Biochemist: What surface of the target does this nanobody cover?

Structural biologist: A mostly helical face of the DUF1127 domain-containing protein from Sulfitobacter marinus, mixing hydrophobic and charged side chains. All structures and binding outcomes here are computed predictions, not measurements.

Biochemist: The target sequence is: MAYLNATTAPSLADRFNAVMSMIATRRKQARVYRATFNELSSLSNRELADLGMSRSQIRSIALETGRNAA

The starting nanobody, numbered sequentially rather than by an antibody scheme, is: DVQLVESGGGLVQPGGSLRLSCAASGRSLVELSMGWFRQAPGKEREFVVAIIVIGRTIDAVSLEGRFTISRDNAKNTVYLQINSLRPEDTAVYYCASSSRMARSALLSESGYDYWGQGTLVTVSS

Co-folded model of the target and the binder:
Amino acid sequence: MAYLNATTAPSLADRFNAVMSMIATRRKQARVYRATFNELSSLSNRELADLGMSRSQIRSIALETGRNAA
Amino acid sequence: DVQLVESGGGLVQPGGSLRLSCAASGRSLVELSMGWFRQAPGKEREFVVAIIVIGRTIDAVSLEGRFTISRDNAKNTVYLQINSLRPEDTAVYYCASSSRMARSALLSESGYDYWGQGTLVTVSS
């Protein structure tokens, strides 16, 4: 068995692409977090209440929204 | 920068159900609030339902909960499920996108930046 084909193992290109995909995902999540936080922070307390939330919940909701953007 | 393409319209029987699709390109739906509007013959375009970026929905009270919005982030597509169809639901249905999250902005056409071409739903009488 001198030349076993290891086609099931990830190539160097496959590993590089996985890292690039992870970085792109992390950047998208951060962008969604910042956009969500900024938009919700610009709303009045009445506008937040219309969405069923309080100002104290903005950060946690923006973090959750960013995490779900993957 | 966002392009929206509606599909799924057609002729349906009263009491039936229909699911419309809105495929988005140019931006990911996870970054956008999305809304559905409709325009019946001889009427002004009216709000149906929206889903905001944070995942919460805004419904038109007059439609009695028969219209449900959902989204599939993997397909970058939003859906409009229409149940218990009535002849007065006959209209062109439009998908729209917005960067806004305030309820008052999303109830109005002016709160939306990009629009699809519309898909016709006809409910037989």

Each round mutates the best design so far, the incumbent. What do R56S and S104A do?

Structural biologist: In the nanobody's CDR2 loop, R56 hydrogen-bonds to the backbone of target L51 and G52; in CDR3, S104 grazes target E47. Computed binding goes down. S56 only brushes L51, A104 has no lasting contact, and nanobody I52 loses L51. Weaker coverage there is a plausible cause.

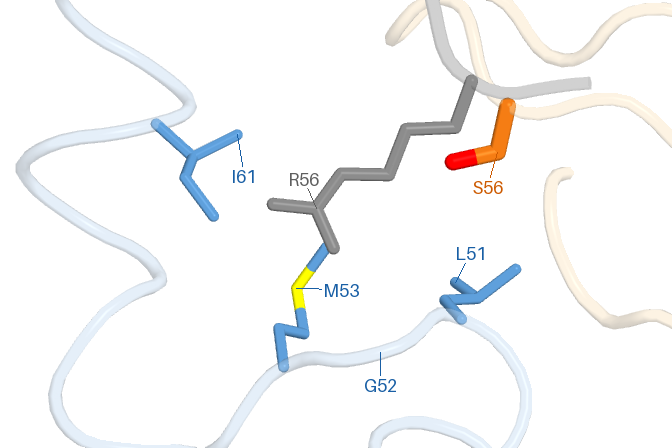
R56S near target L51, G52 and M53, with the old side chain gray, the new one orange and target residues blue. Here and below, any dashes link polar atoms that lie close in one sampled model; the text goes by what most predictions agree on, which may be fewer bonds.

Biochemist: And I54L, in CDR2?

Structural biologist: I54 rests against target I61. The variant is predicted to bind more tightly and becomes the incumbent. L54 reaches target I61, E64 and T65, while nanobody V30, E31 and V53 gain target N68, V32 and T65, respectively. Moving the side chain's branch outward probably helps both CDR1 and CDR2 settle.

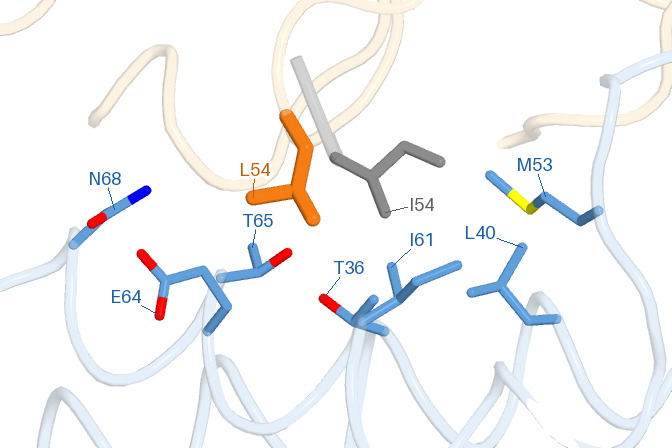
I54L with target I61, E64 and T65.

Biochemist: What about R100K with S108R, in CDR3?

Structural biologist: R100 now only skims target E39, and S108 has no stable partner. Computed binding is about unchanged, so the incumbent stays. K100 keeps the charge and light contact, while R108 engages nothing consistently.

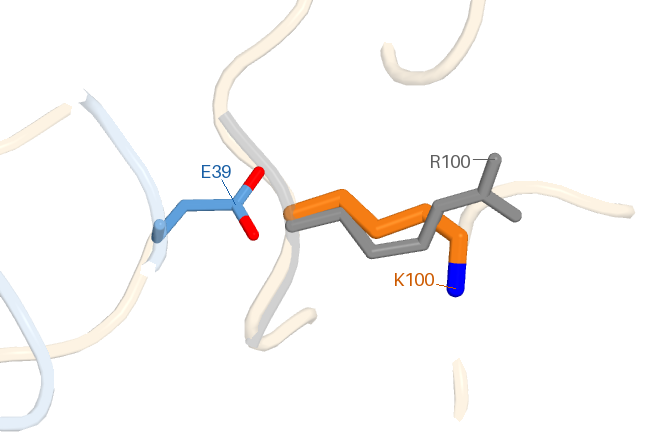
R100K beside target E39.

Biochemist: And A102M, in the same loop?

Structural biologist: A102 lightly contacts target E39, L43 and E47. The mutant is predicted to bind more weakly. Methionine lies against L43 and E47, so the contacts alone don't explain the loss.

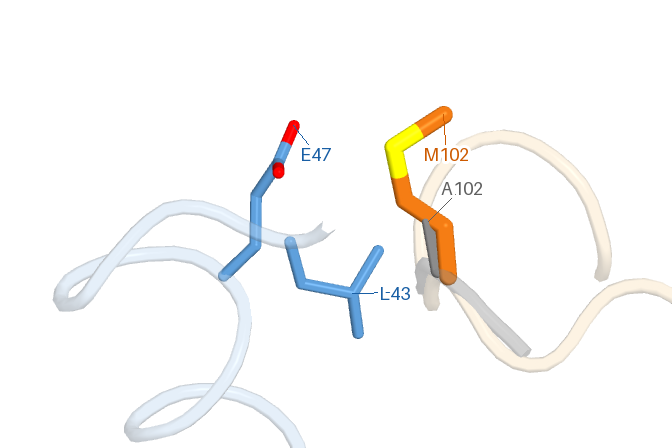
A102M with target L43 and E47.

Biochemist: How do R56N and R103L fare?

Structural biologist: R56 makes its backbone bonds and leans on target M53; R103, in CDR3, meets target D50. Computed binding falls sharply. Both new residues contact target L51, but the G52 bond disappears, as does packing against target E64 and N68. Removing a positive charge beside D50 may contribute, though neither mutation is isolated.

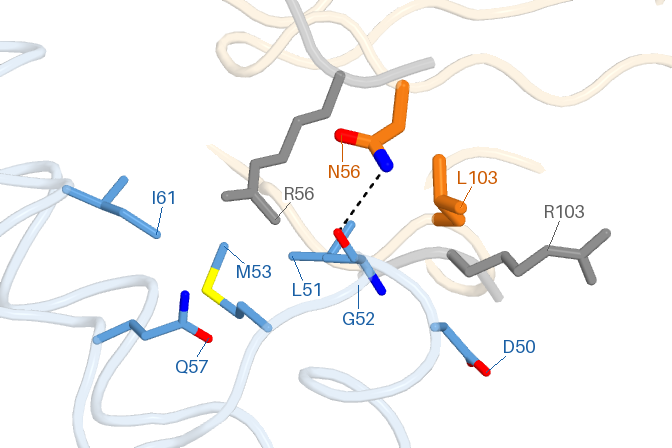
R56N and R103L with target D50, L51, G52 and M53.

Biochemist: What does E31R do, in CDR1?

Structural biologist: E31 sits against target V32. Predicted binding is far weaker, with no reliable placement of the nanobody. In the starting design E31 forms a salt bridge with the target's own R31, so charge repulsion is a reasonable guess.

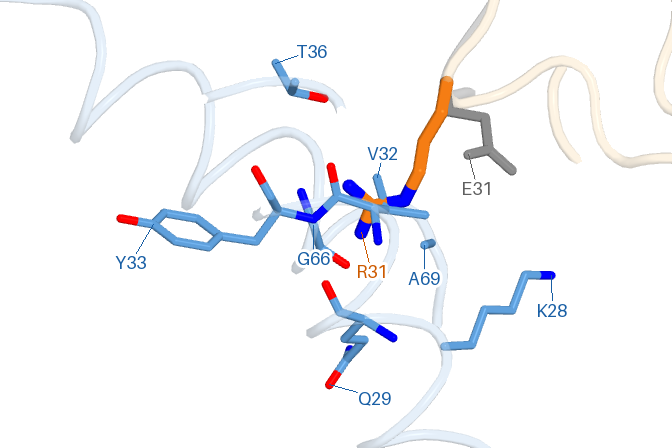
E31R overlaid on the earlier design's pose, near target K28, V32 and Y33.

Biochemist: And S28W with V30T, also in CDR1?

Structural biologist: S28 grazes target K28, while V30 contacts target T65, N68 and A69. Computed binding drops. W28 lies against K28, but T30 keeps only A69. A hydroxyl may suit that spot less than valine's methyl, or the bulky tryptophan may interfere.

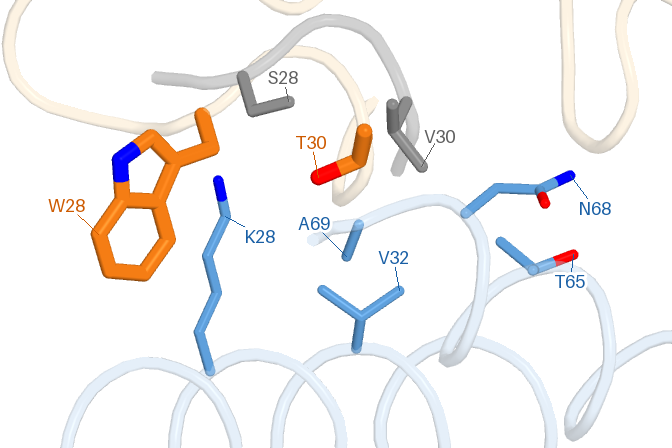
V30T and S28W with target K28, T65, N68 and A69.

Biochemist: What about R56L with M101R?

Structural biologist: R56 holds the target backbone. M101, in CDR3, nestles against target T36, E39 and L40, with a backbone hydrogen bond to E39. The double mutant is predicted to bind much more weakly, and its position is uncertain. Burying a charge in methionine's place could be costly, but either mutation may be responsible.

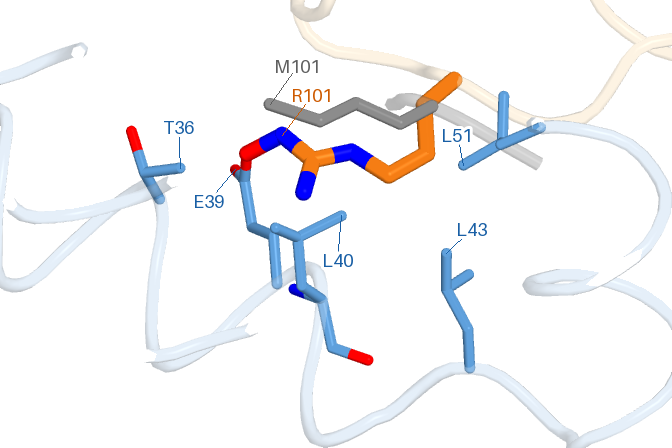
M101R with target T36, E39 and L40.

Biochemist: And S28L with R56N?

Structural biologist: S28 brushes target K28, and R56 spans target L51 to M53. Computed binding goes down steeply. L28 contacts K28, but N56 keeps only the L51 bond, and nanobody L54 loses target E64. Asparagine may be too small to cover this patch.

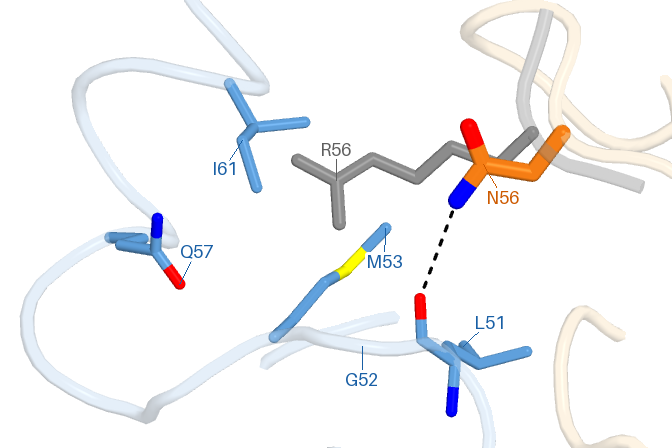
R56N with target L51, G52 and M53.

Biochemist: How about R56G with R100N?

Structural biologist: These arginines meet the target's L51 to M53 stretch and, lightly, its E39. Predicted binding is much weaker, and no dependable arrangement emerges. Losing the whole side chain at 56 probably matters.

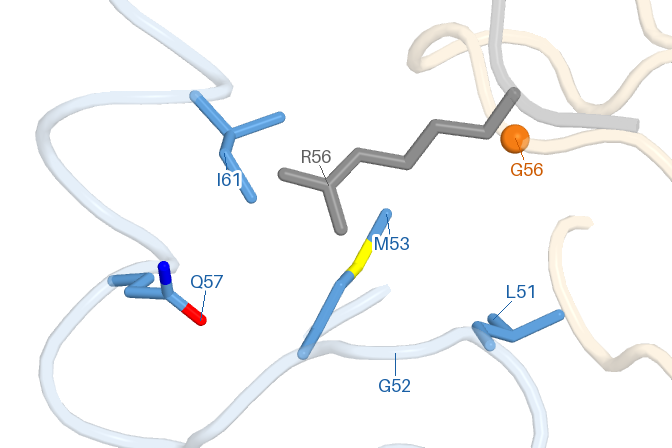
R56G overlaid on the earlier design's pose, near target L51, G52 and M53.

Biochemist: And R100N alone?

Structural biologist: R100 has just that glancing contact with target E39. Computed binding goes down, though less than with the pair, suggesting glycine adds its own cost. N100 still grazes E39; since lysine is tolerated, positive charge seems useful here.

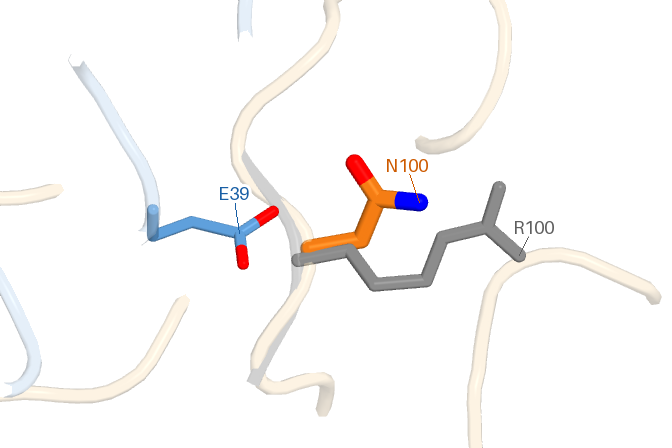
R100N beside target E39.

Biochemist: What happens with A102S?

Structural biologist: A102 skims target E39, L43 and E47. Predicted binding holds about level, and the incumbent remains the I54L design. Serine rests on L43. Given methionine's result, this position may prefer small residues.

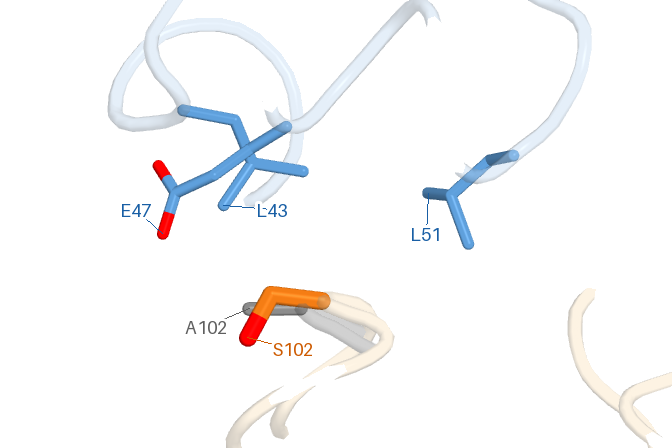
A102S with target L43, E47 and L51.

Biochemist: What about E31W with M101H?

Structural biologist: E31 touches target V32, and M101 sits among target T36, E39 and L40. This variant is predicted to bind far more weakly. Its placement is too uncertain to assign new contacts. Losing the negative charge near target R31 could hurt, as could swapping flexible methionine for a rigid, more polar ring.

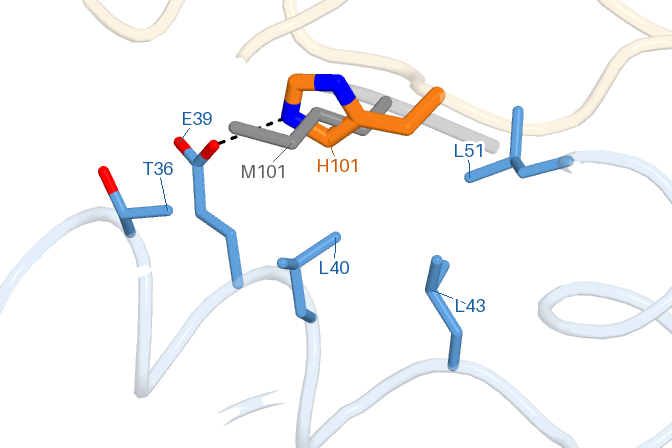
M101H with target T36, E39 and L40.

Biochemist: And L29I with R56F?

Structural biologist: L29, in CDR1, has no persistent target contact; R56 bonds to target L51 and G52 and touches M53. Computed binding goes up, making this the incumbent. I29 remains unengaged, while F56 lies against target M53 and I61. Nanobody I58 gains target L51, although V30 loses target A69. An aromatic ring on this hydrophobic patch plausibly outweighs the lost hydrogen bonds, but L29I could help indirectly.

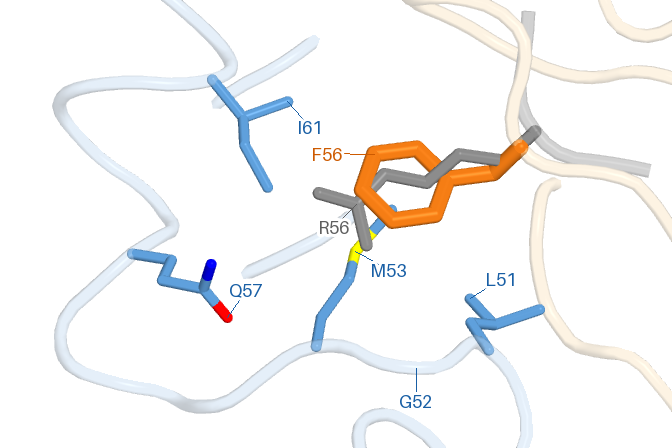
R56F with target L51, G52, M53 and I61.

Biochemist: How do L54F and F56G fare?

Structural biologist: L54 contacts target I61, E64 and T65, and F56 covers target M53 and I61. Computed binding falls a long way. F54 keeps I61 but trades its other partners for target L40, L51 and M53, while G56 holds on to nothing. Nanobody I52 and V53 lose target L51 and T36, and V30 exchanges target N68 for A69. The new ring may lean into the vacated space at its neighbors' expense.

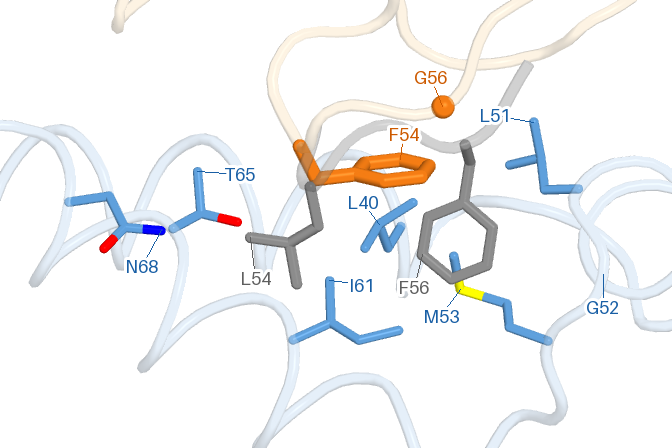
L54F and F56G with target L40, L51, M53 and I61.

Biochemist: What does V53Q do, in CDR2?

Structural biologist: V53 fits against target T36 and T65. The mutant is predicted to bind much more weakly, and it cannot be placed with confidence. Glutamine is longer and more polar, and may not fit where a compact valine meets both threonines.

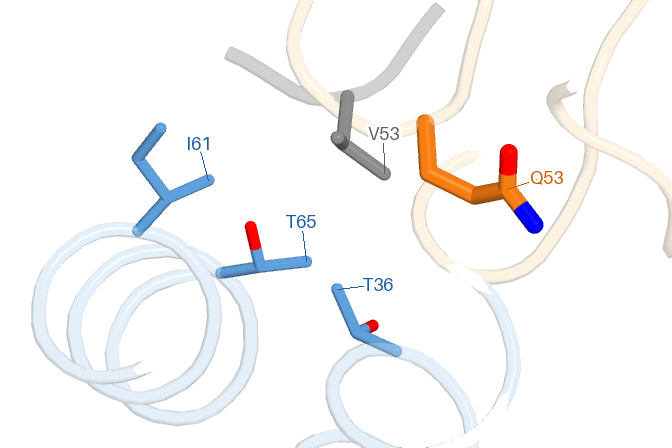
V53Q with target T36, I61 and T65.

Biochemist: And I52S, next to it?

Structural biologist: I52 rests on target L51. Computed binding goes down sharply. S52 finds no lasting partner, and the nanobody shifts: V53 loses target T36 and T65, V30 trades target N68 for K28 and A69, and E31 also meets K28. The hydrophobic contact with L51 probably helps hold CDR2 in place.

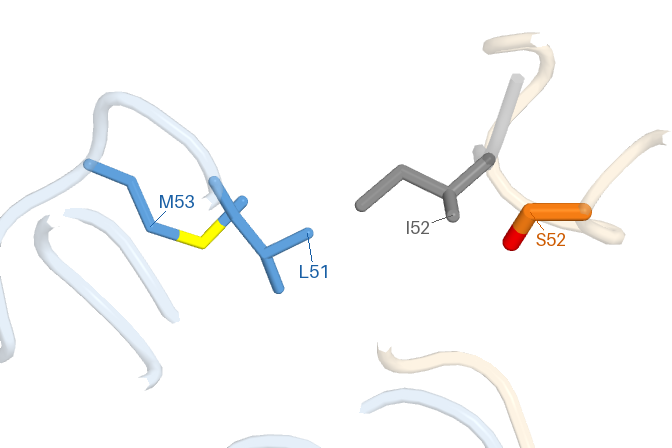
I52S with target L51 and M53.

Biochemist: Which design comes out best overall?

Structural biologist: The one carrying L29I, I54L and R56F. It is predicted to bind far more tightly than the start, with a confidently modelled interface.

Its sequence is: DVQLVESGGGLVQPGGSLRLSCAASGRSIVELSMGWFRQAPGKEREFVVAIIVLGFTIDAVSLEGRFTISRDNAKNTVYLQINSLRPEDTAVYYCASSSRMARSALLSESGYDYWGQGTLVTVSS

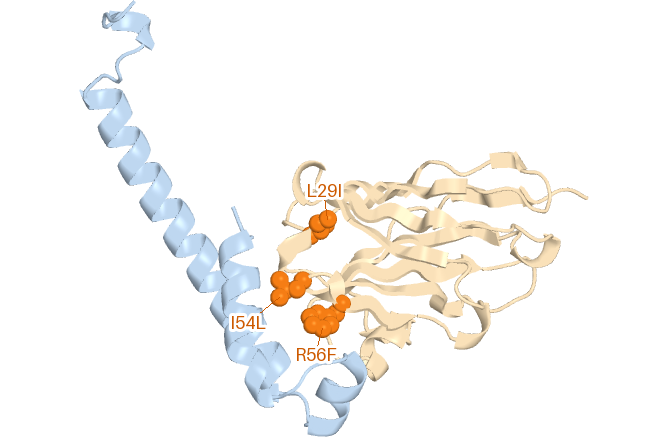
The final complex, with the target pale blue, the nanobody pale orange and the side chains that differ from the start as orange spheres.

Biochemist: So what does this target want from a binder?

Structural biologist: The predictions favor a hydrophobic CDR2: I52 and I58 on target L51, compact V53 against target T36 and T65, L54 across target I61, E64 and T65, and aromatic F56 on target M53 and I61. Nonpolar M101 covers target T36, E39 and L40, and V30 meets target N68. Around these, they favor complementary charges: nanobody E31 with target R31, R100 or a lysine with target E39, and possibly R103 beside target D50.

They disfavor polar replacements at nanobody positions 52 and 53, positive charge at 31, loss of charge at 100 and bulk at 102. Smaller residues at 56, and arginine or histidine at 101, also look best avoided, though that evidence comes only from paired mutations.